# Redesigning a nanobody against phosphinothricin acetyltransferase

The target, phosphinothricin acetyltransferase from an Anaerolineae bacterium: MTAAEQHSFSLQAQVRFRTAIREDLPKLEWGGEYLHFRRVFQRTYEEQIAGDRLMLVADFNGFPIGQIFIQLQSLDRMFWDFRKRGYFYSLRVMEPFRGLGLGTALLEEAESILQERNYHMVTIAAAKENARARRLYERCGYRVVSEDAGRWSYIDHEGVTRYVHEPCWILEKNLRPPR

The starting nanobody: EVQLLESGGGLVQAGDSLRLSCAASGRTDRIVVMGWFRQAPGKEREFVAAIKWSSGSTYYADSVKGRFTISRDNAKNTVYLQMNSLKPEDTAIYYCAAARASDYYDHPIQYYKIYWGQGTQVTVSS

Here is the predicted structure of the unmutated complex.
Amino acid sequence: MTAAEQHSFSLQAQVRFRTAIREDLPKLEWGGEYLHFRRVFQRTYEEQIAGDRLMLVADFNGFPIGQIFIQLQSLDRMFWDFRKRGYFYSLRVMEPFRGLGLGTALLEEAESILQERNYHMVTIAAAKENARARRLYERCGYRVVSEDAGRWSYIDHEGVTRYVHEPCWILEKNLRPPR
Amino acid sequence: EVQLLESGGGLVQAGDSLRLSCAASGRTDRIVVMGWFRQAPGKEREFVAAIKWSSGSTYYADSVKGRFTISRDNAKNTVYLQMNSLKPEDTAIYYCAAARASDYYDHPIQYYKIYWGQGTQVTVSS
Repeated sequence: MTAAEQHSFSLQAQVRFRTAIREDLPKLEWGGEYLHFRRVFQRTYEEQIAGDRLMLVADFNGFPIGQIFIQLQSLDRMFWDFRKRGYFYSLRVMEPFRGLGLGTALLEEAESILQERNYHMVTIAAAKENARARRLYERCGYRVVSEDAGRWSYIDHEGVTRYVHEPCWILEKNLRPPR
Repeated sequence: EVQLLESGGGLVQAGDSLRLSCAASGRTDRIVVMGWFRQAPGKEREFVAAIKWSSGSTYYADSVKGRFTISRDNAKNTVYLQMNSLKPEDTAIYYCAAARASDYYDHPIQYYKIYWGQGTQVTVSS
């Protein structure tokens, strides 16, 4: 037998869900994997301070191993009927921690925050190439309601505008189902 | 920054009409919807009417359909609410609201910031 099969042990670890603090921002680059989002994280944090967004993190020993961001302002239909609607985006879990249910747990914690704030609906986008994300959201009670071309942009860490074209499904969940 | 200034409220009798105005100033270049909400004492703020700025499409709460008309004057960045056949249950503070599209897109879905006026009182006596 190989040495890798002779030794095992169990780890008990606690992951805390909390909003990001300024010290998390460099850590969310995950060793450079998301260096290009440095300015995005800074702007998102500023908007959290202003009350327009939340940066929810999964904290493991002071290090954010997962994230989901919440846009607290409603989407296109909000103004029409003025129901509180949120938008989740940027759901990520560090690769070594995938497959442990953290993505679902982050999503559920974000939903709980919006429910406590009396939001009726929430939206999330899944890239059409990412069938796994769509299946996850559908298992969590989201349903596809429309599509989007996924055209957006950001300013990277060097000040360069980067353009994204990532066709996506738009999924929606009712946070206040009938009882 | 968007600033909204309401006018036209007052005290009227049931059956009367009033016209509310709301002028937008400041960064109005990306306003996509303007509308009206109201809040009666002890109640939550509720939707009354809205108008999409580019298309002119209008939307009304069921409680005011057929009695209230929302309109706009693009040159003045102003929205109006014509309120006919007023009832005592229309008594409330009426708030103007505007949704402005963000200048910055860092995700696929456009988000909006909502700006509110200070409100104008409408009182309808029996």

The site spans target strands bearing Gln71, Tyr87 and Trp152, a loop stretch from Gln73 to Phe82, and the charged Arg43, Asp52 and Arg53. Below, residues are the binder's unless marked as the target's, and numbering is sequential rather than by an antibody scheme. All structures and binding effects here are computed, not measured.

## p.Tyr59Phe and p.Tyr105Leu

Problem: The starting nanobody, our first working design, has no reliable pose. What happens if CDR2 loses a hydroxyl and CDR3 an aromatic ring?

Solution: Predicted affinity is about the same and the pose stays uncertain. Neither replacement is kept.

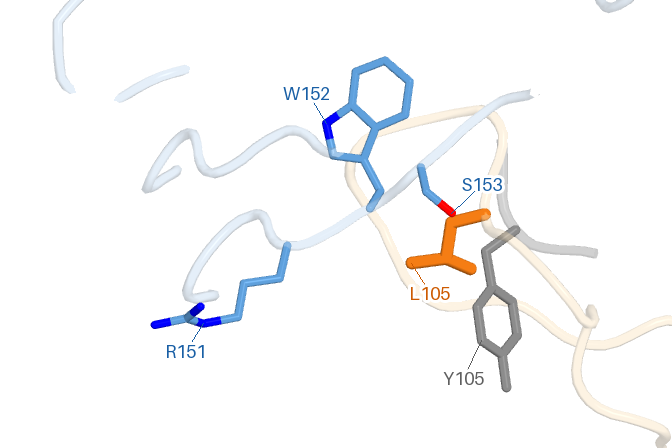
p.Tyr105Leu, with the old side chain gray, the new orange, and target Arg151, Trp152 and Ser153 blue. Each close-up shows one of several predicted models, with close polar atoms joined by dashes; the description keeps to bonds found in a majority of the models.

## p.Tyr59Phe and p.Tyr111Ile

Problem: What if Phe59 comes instead with a branched isoleucine at CDR3 position 111?

Solution: The variant ranks about level, still without a settled pose, so the working design stands.

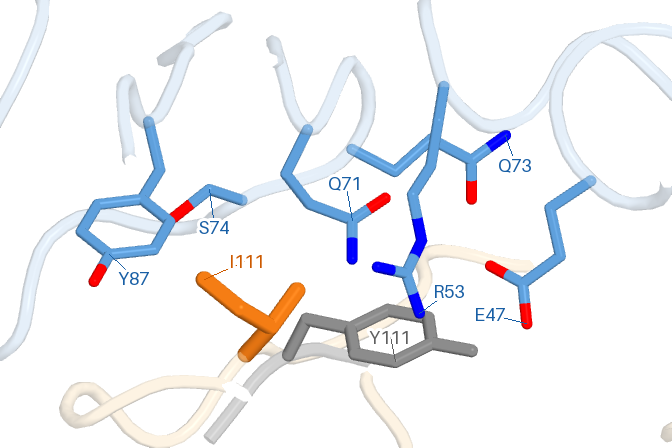
p.Tyr111Ile near target Gln71 and Gln73.

## p.Asp106Asn and p.Pro108Ser

Problem: How does CDR3 respond to losing a negative charge and a rigid proline?

Solution: The predicted effect is negative, and both replacements are dropped. There are no dependable contacts to explain why.

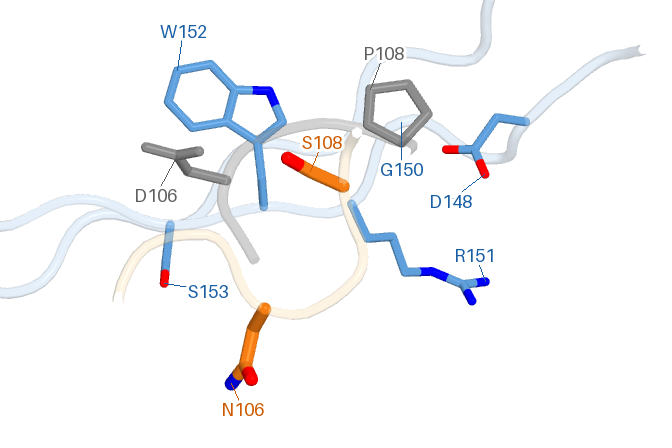
p.Asp106Asn and p.Pro108Ser near target Asp148 and Trp152, with the old binder overlaid on the new pose.

## p.Tyr105Gln and p.Tyr111Ser

Problem: Two CDR3 tyrosines with unknown contacts become smaller polar residues. What would you expect?

Solution: This variant is predicted to bind better and becomes the working design. A pose emerges: Ser111 hydrogen-bonds to target Gln71, while Gln105 grazes target Trp152 and Ser153. Less bulk may let the loop settle, though neither replacement can be credited alone.

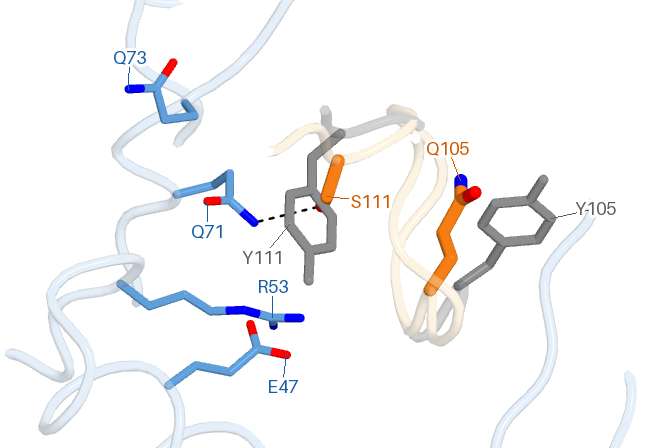
p.Tyr111Ser and p.Tyr105Gln, with target Gln71 and Gln73.

## p.Ser111Ala

Problem: Ser111 hydrogen-bonds to target Gln71. How much does its hydroxyl matter?

Solution: Predicted affinity hardly moves, and serine stays. Ala111 rests against target Gln71, and Val33 gains contact with target Phe82. Smallness may matter more than the hydrogen bond.

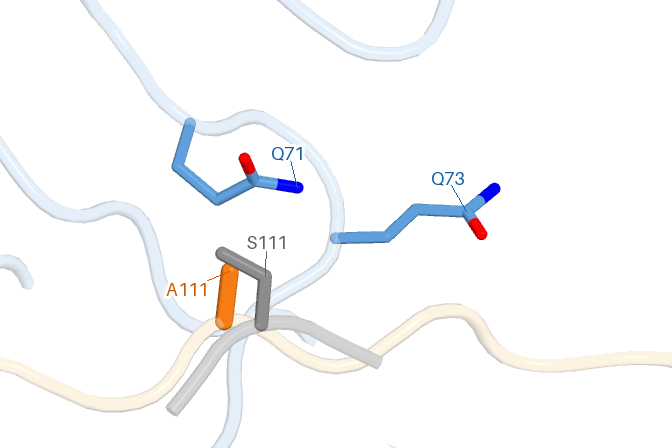
p.Ser111Ala beside target Gln71 and Gln73.

## p.Gln105Thr and p.Lys113His

Problem: Gln105 brushes target Trp152 and Ser153, and Lys113 forms a salt bridge with target Asp52. How do threonine and histidine compare?

Solution: The variant ranks lower and is discarded. Its pose is uncertain, perhaps because short, mostly neutral histidine cannot sustain the bridge, although threonine may contribute.

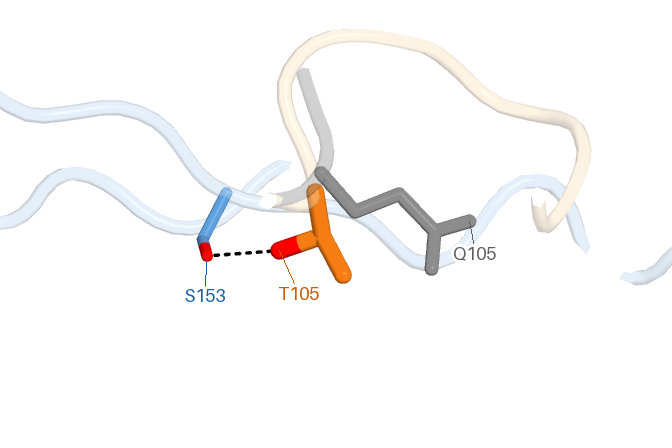
p.Gln105Thr beside target Ser153.

## p.Asp106Ala and p.Tyr112Leu

Problem: Asp106 touches target Val40 and pairs with target Arg53, while Tyr112 lies against target Leu75. What if both become aliphatic?

Solution: Predicted affinity is lower, and the pair is rejected. No clear pose remains; the lost charge is a plausible cause.

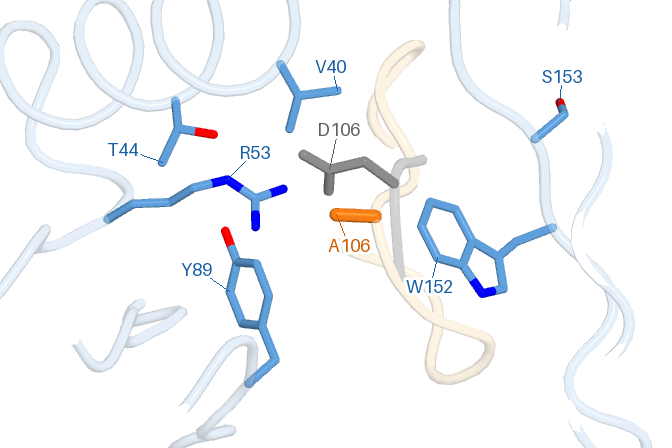
p.Asp106Ala near target Val40 and Arg53.

## p.Val32Ala and p.Tyr112Glu

Problem: Val32 in CDR1 has no consistent partner, and Tyr112 contacts target Leu75. What follows from trimming one and charging the other?

Solution: This variant is predicted to bind worse and is dropped. The pose becomes unreliable, possibly because a carboxylate suits a hydrophobic neighbor poorly.

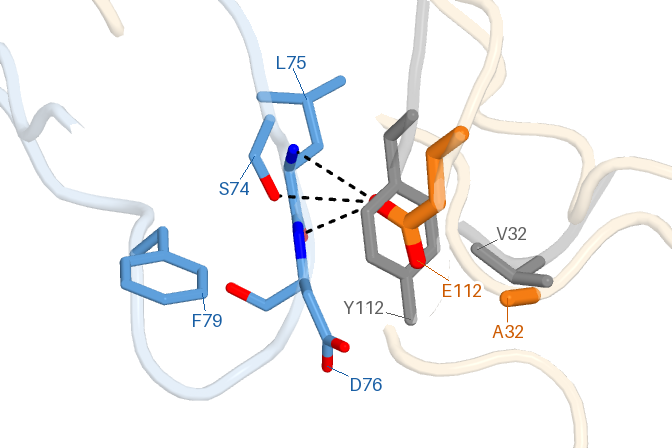
p.Tyr112Glu and p.Val32Ala, with target Leu75 and Phe79.

## p.Tyr112Phe

Problem: Suppose Tyr112, against target Leu75, loses only its hydroxyl. What then?

Solution: The predicted effect is neutral, so tyrosine stays. Phe112 contacts target Leu75 and Phe79, suggesting the hydroxyl is dispensable.

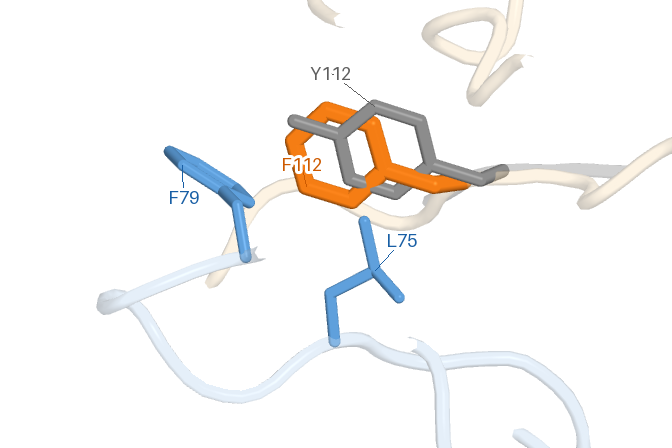
p.Tyr112Phe beside target Leu75 and Phe79.

## p.Asp106Gln and p.Ile109Leu

Problem: Asp106 meets target Val40 and Arg53, and Ile109 sits against target Tyr87 and Ile170. How do a neutral amide and an isomer fare?

Solution: They rank lower and are not kept. The pose is unresolved, again perhaps for want of the salt bridge, though the new shape at 109 could matter.

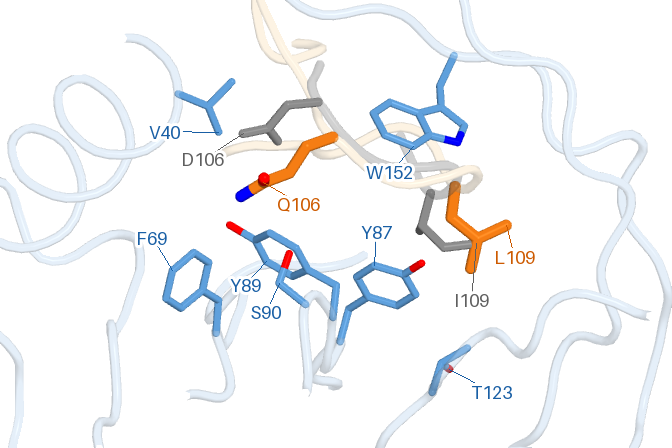
p.Asp106Gln and p.Ile109Leu near target Val40 and Tyr87.

## p.Val32Ala and p.Ile114Arg

Problem: Val32 makes no lasting contact, and Ile114 only skims target Gln73. What do alanine and arginine change?

Solution: Predicted affinity is similar, and neither is adopted. Ala32 remains unengaged, while Arg114 reaches target Phe79 without evident benefit.

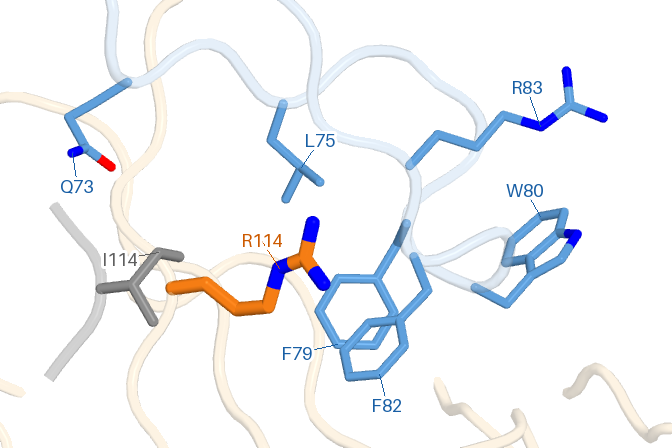
p.Ile114Arg near target Gln73 and Phe79.

## p.Gln110Arg and p.Tyr112Ile

Problem: Gln110 lacks a steady partner, and Tyr112 leans on target Leu75. What happens with a long cation and a branched hydrocarbon?

Solution: Predicted affinity is far higher, giving a new working design. Arg110 and Ile112 make backbone-to-backbone hydrogen bonds with target Leu75 and Gln73, respectively, and Ile112 nestles against target Gln73, Ser74, Leu75 and Phe79. Elsewhere, Val33 meets target Phe82, Lys52 hydrogen-bonds to the target Arg77 backbone, and the Ile109 backbone bonds to target Gln71. Removing the ring may let the backbones approach, but the credit belongs to the pair.

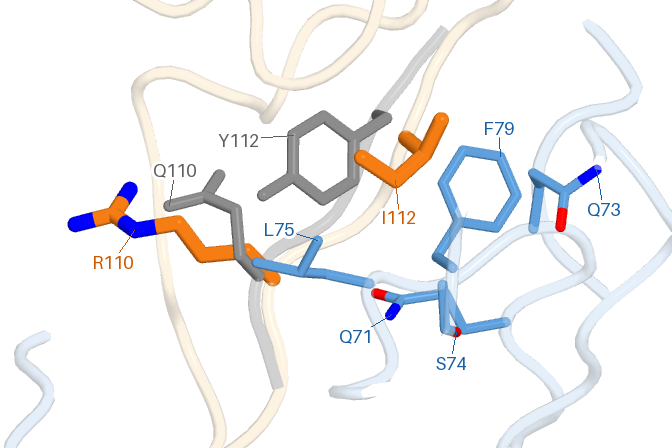
p.Tyr112Ile and p.Gln110Arg beside target Gln73, Leu75 and Phe79.

## p.Asp106Asn and p.Ile112Leu

Problem: Asp106 pairs with target Arg53, and Ile112 lies along target Gln73 to Leu75 and Phe79. What do two size-preserving replacements do?

Solution: The variant ranks far lower and is set aside. Asn106 only grazes target Arg53 and nearby residues. Leu112 keeps the backbone bond, but it, Val33 and Ala99 lose target Phe79, and Lys52 loses its hydrogen bond. Phe47 gains contact with target Asp81, apparently too little to compensate.

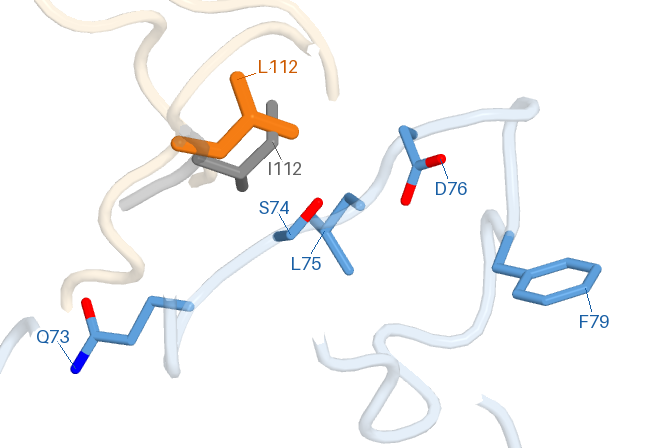
p.Ile112Leu near target Gln73, Leu75 and Asp76.

## p.Ile112Leu

Problem: From the same contacts with the target loop, what does Ile112 give when it alone becomes leucine?

Solution: The predicted effect is positive, and Leu112 joins the working design. Its partners are unchanged, so contacts do not explain the gain. The comparison does implicate Asn106 in the preceding loss, consistent with every variant that removes this charge.

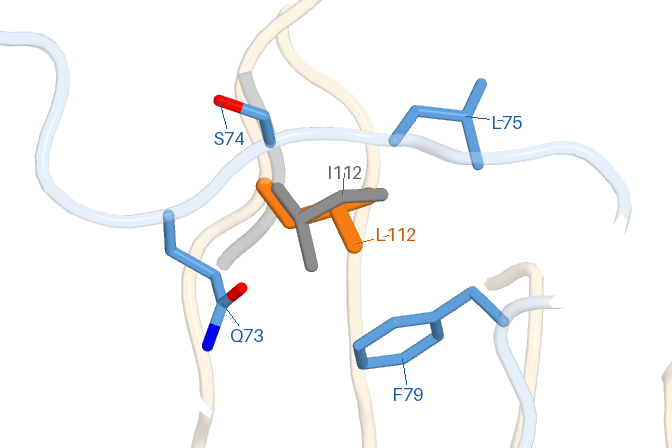
p.Ile112Leu beside target Gln73, Ser74, Leu75 and Phe79.

## p.Gln105Tyr and p.Ser111Tyr

Problem: Gln105 now shares a backbone hydrogen bond with target Ser153, and Ser111 touches target Gln71. What if the original tyrosines return?

Solution: The variant is predicted to bind far worse and is rejected. It has no trustworthy pose, suggesting that at least one ring crowds the interface.

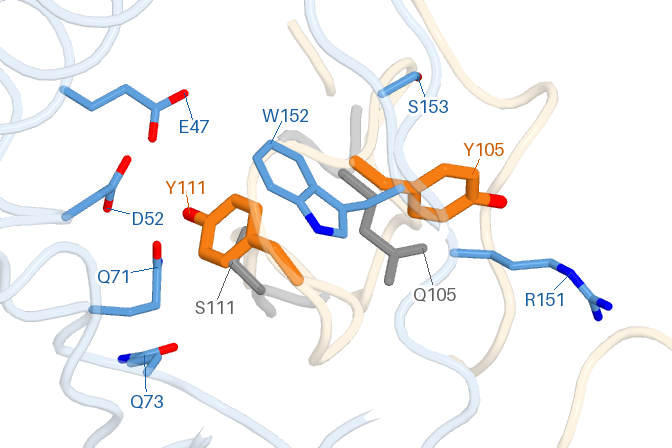
p.Ser111Tyr and p.Gln105Tyr near target Gln71 and Ser153.

## p.Gln105Asp and p.Leu112Arg

Problem: Gln105 bonds to target Ser153, and Leu112 fits against target Leu75 and Phe79. How do charges fare here?

Solution: Predicted affinity is far lower, so neither stays. Asp105 lacks the backbone bond. Arg112 adds hydrogen bonds to target Gln73, Ser74, Phe79 and Arg83, yet Lys52, Ala99 and Pro108 lose contacts. The new bonds may not repay burying a charge, though Asp105 could share the blame.

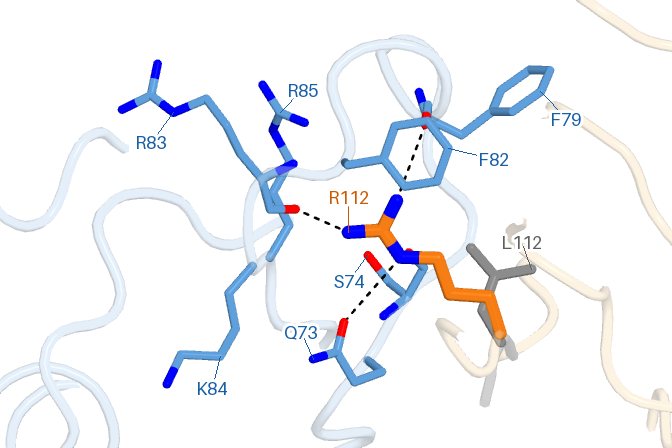
p.Leu112Arg near target Gln73, Phe79 and Arg83.

## p.Lys52Arg and p.Ile109Phe

Problem: Lys52 engages target Arg77 and Trp80, and Ile109 engages target Gln71 and Tyr87. What does enlarging both do?

Solution: The predicted effect is strongly negative, and both are dropped. Phe109 adds target Ile170, but Arg52 loses target Trp80. His107, Pro108 and Arg110 also lose contacts, hinting that the ring displaces CDR3, though its effect is not isolated.

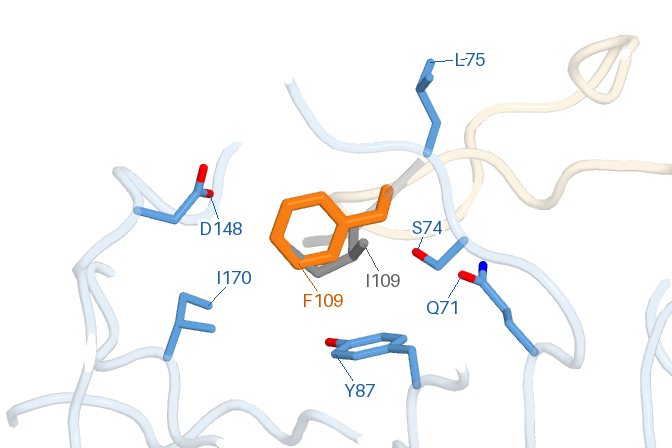
p.Ile109Phe near target Tyr87 and Ile170.

## p.Tyr59Lys and p.Ser111Lys

Problem: Tyr59 rests on target Trp80, and Ser111 on target Gln71. What would two lysines bring?

Solution: The variant ranks far lower, leaving the working design unchanged. Lys111 gains a salt bridge with target Glu47, and Lys59 still touches target Trp80, but Phe47, Ile109 and Arg110 lose contacts. Bulk at 111 or the missing ring at 59 may outweigh the bridge.

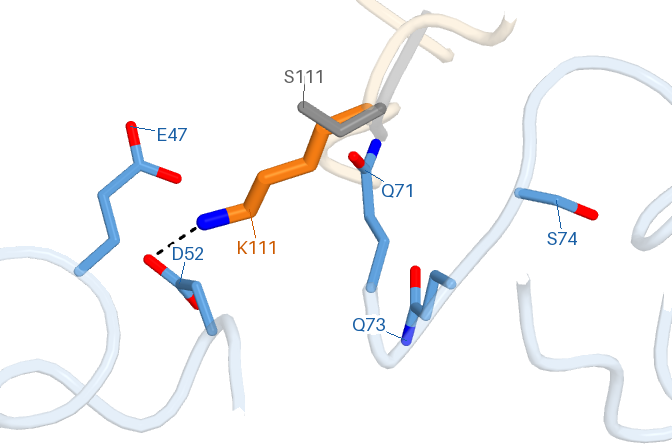
p.Ser111Lys near target Glu47 and Gln71.

## The final design and what the target favors

The best design overall: EVQLLESGGGLVQAGDSLRLSCAASGRTDRIVVMGWFRQAPGKEREFVAAIKWSSGSTYYADSVKGRFTISRDNAKNTVYLQMNSLKPEDTAIYYCAAARASDYQDHPIRSLKIYWGQGTQVTVSS

It carries p.Tyr105Gln, p.Gln110Arg, p.Tyr111Ser and p.Tyr112Leu, has a confidently modelled interface, and is predicted to bind far better than the start.

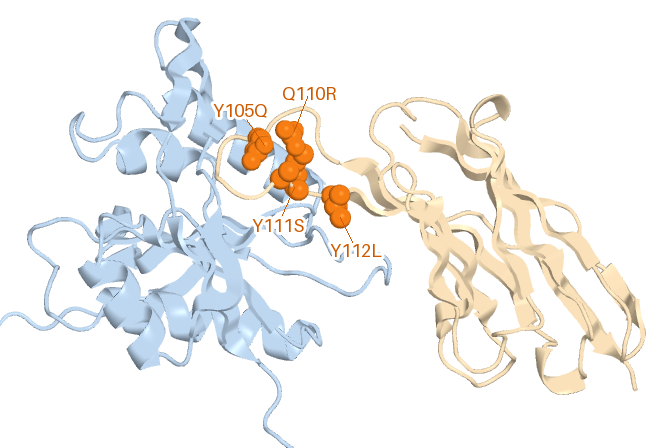
The final complex, with the target pale blue, the binder pale orange and the replaced side chains as orange spheres.

The predictions favor a CDR3 whose backbone pairs with the target's at binder positions 105, 110 and 112. They prefer leucine at 112, a small residue at 111, and aspartate at 106 facing target Arg43 and Arg53. Gln105, Ile109, Arg110 and Lys113 are favored too, on evidence from paired replacements only. Around these, Val33, Phe37, Phe47, Lys52 and Tyr59 cover the target's aromatic patch of Phe79, Trp80 and Phe82.

The predictions disfavor neutralizing 106 and, less certainly, charge at 112 or bulk at 109 and 111. They give little reward for a new salt bridge or hydrogen bond that comes at the expense of the surrounding fit.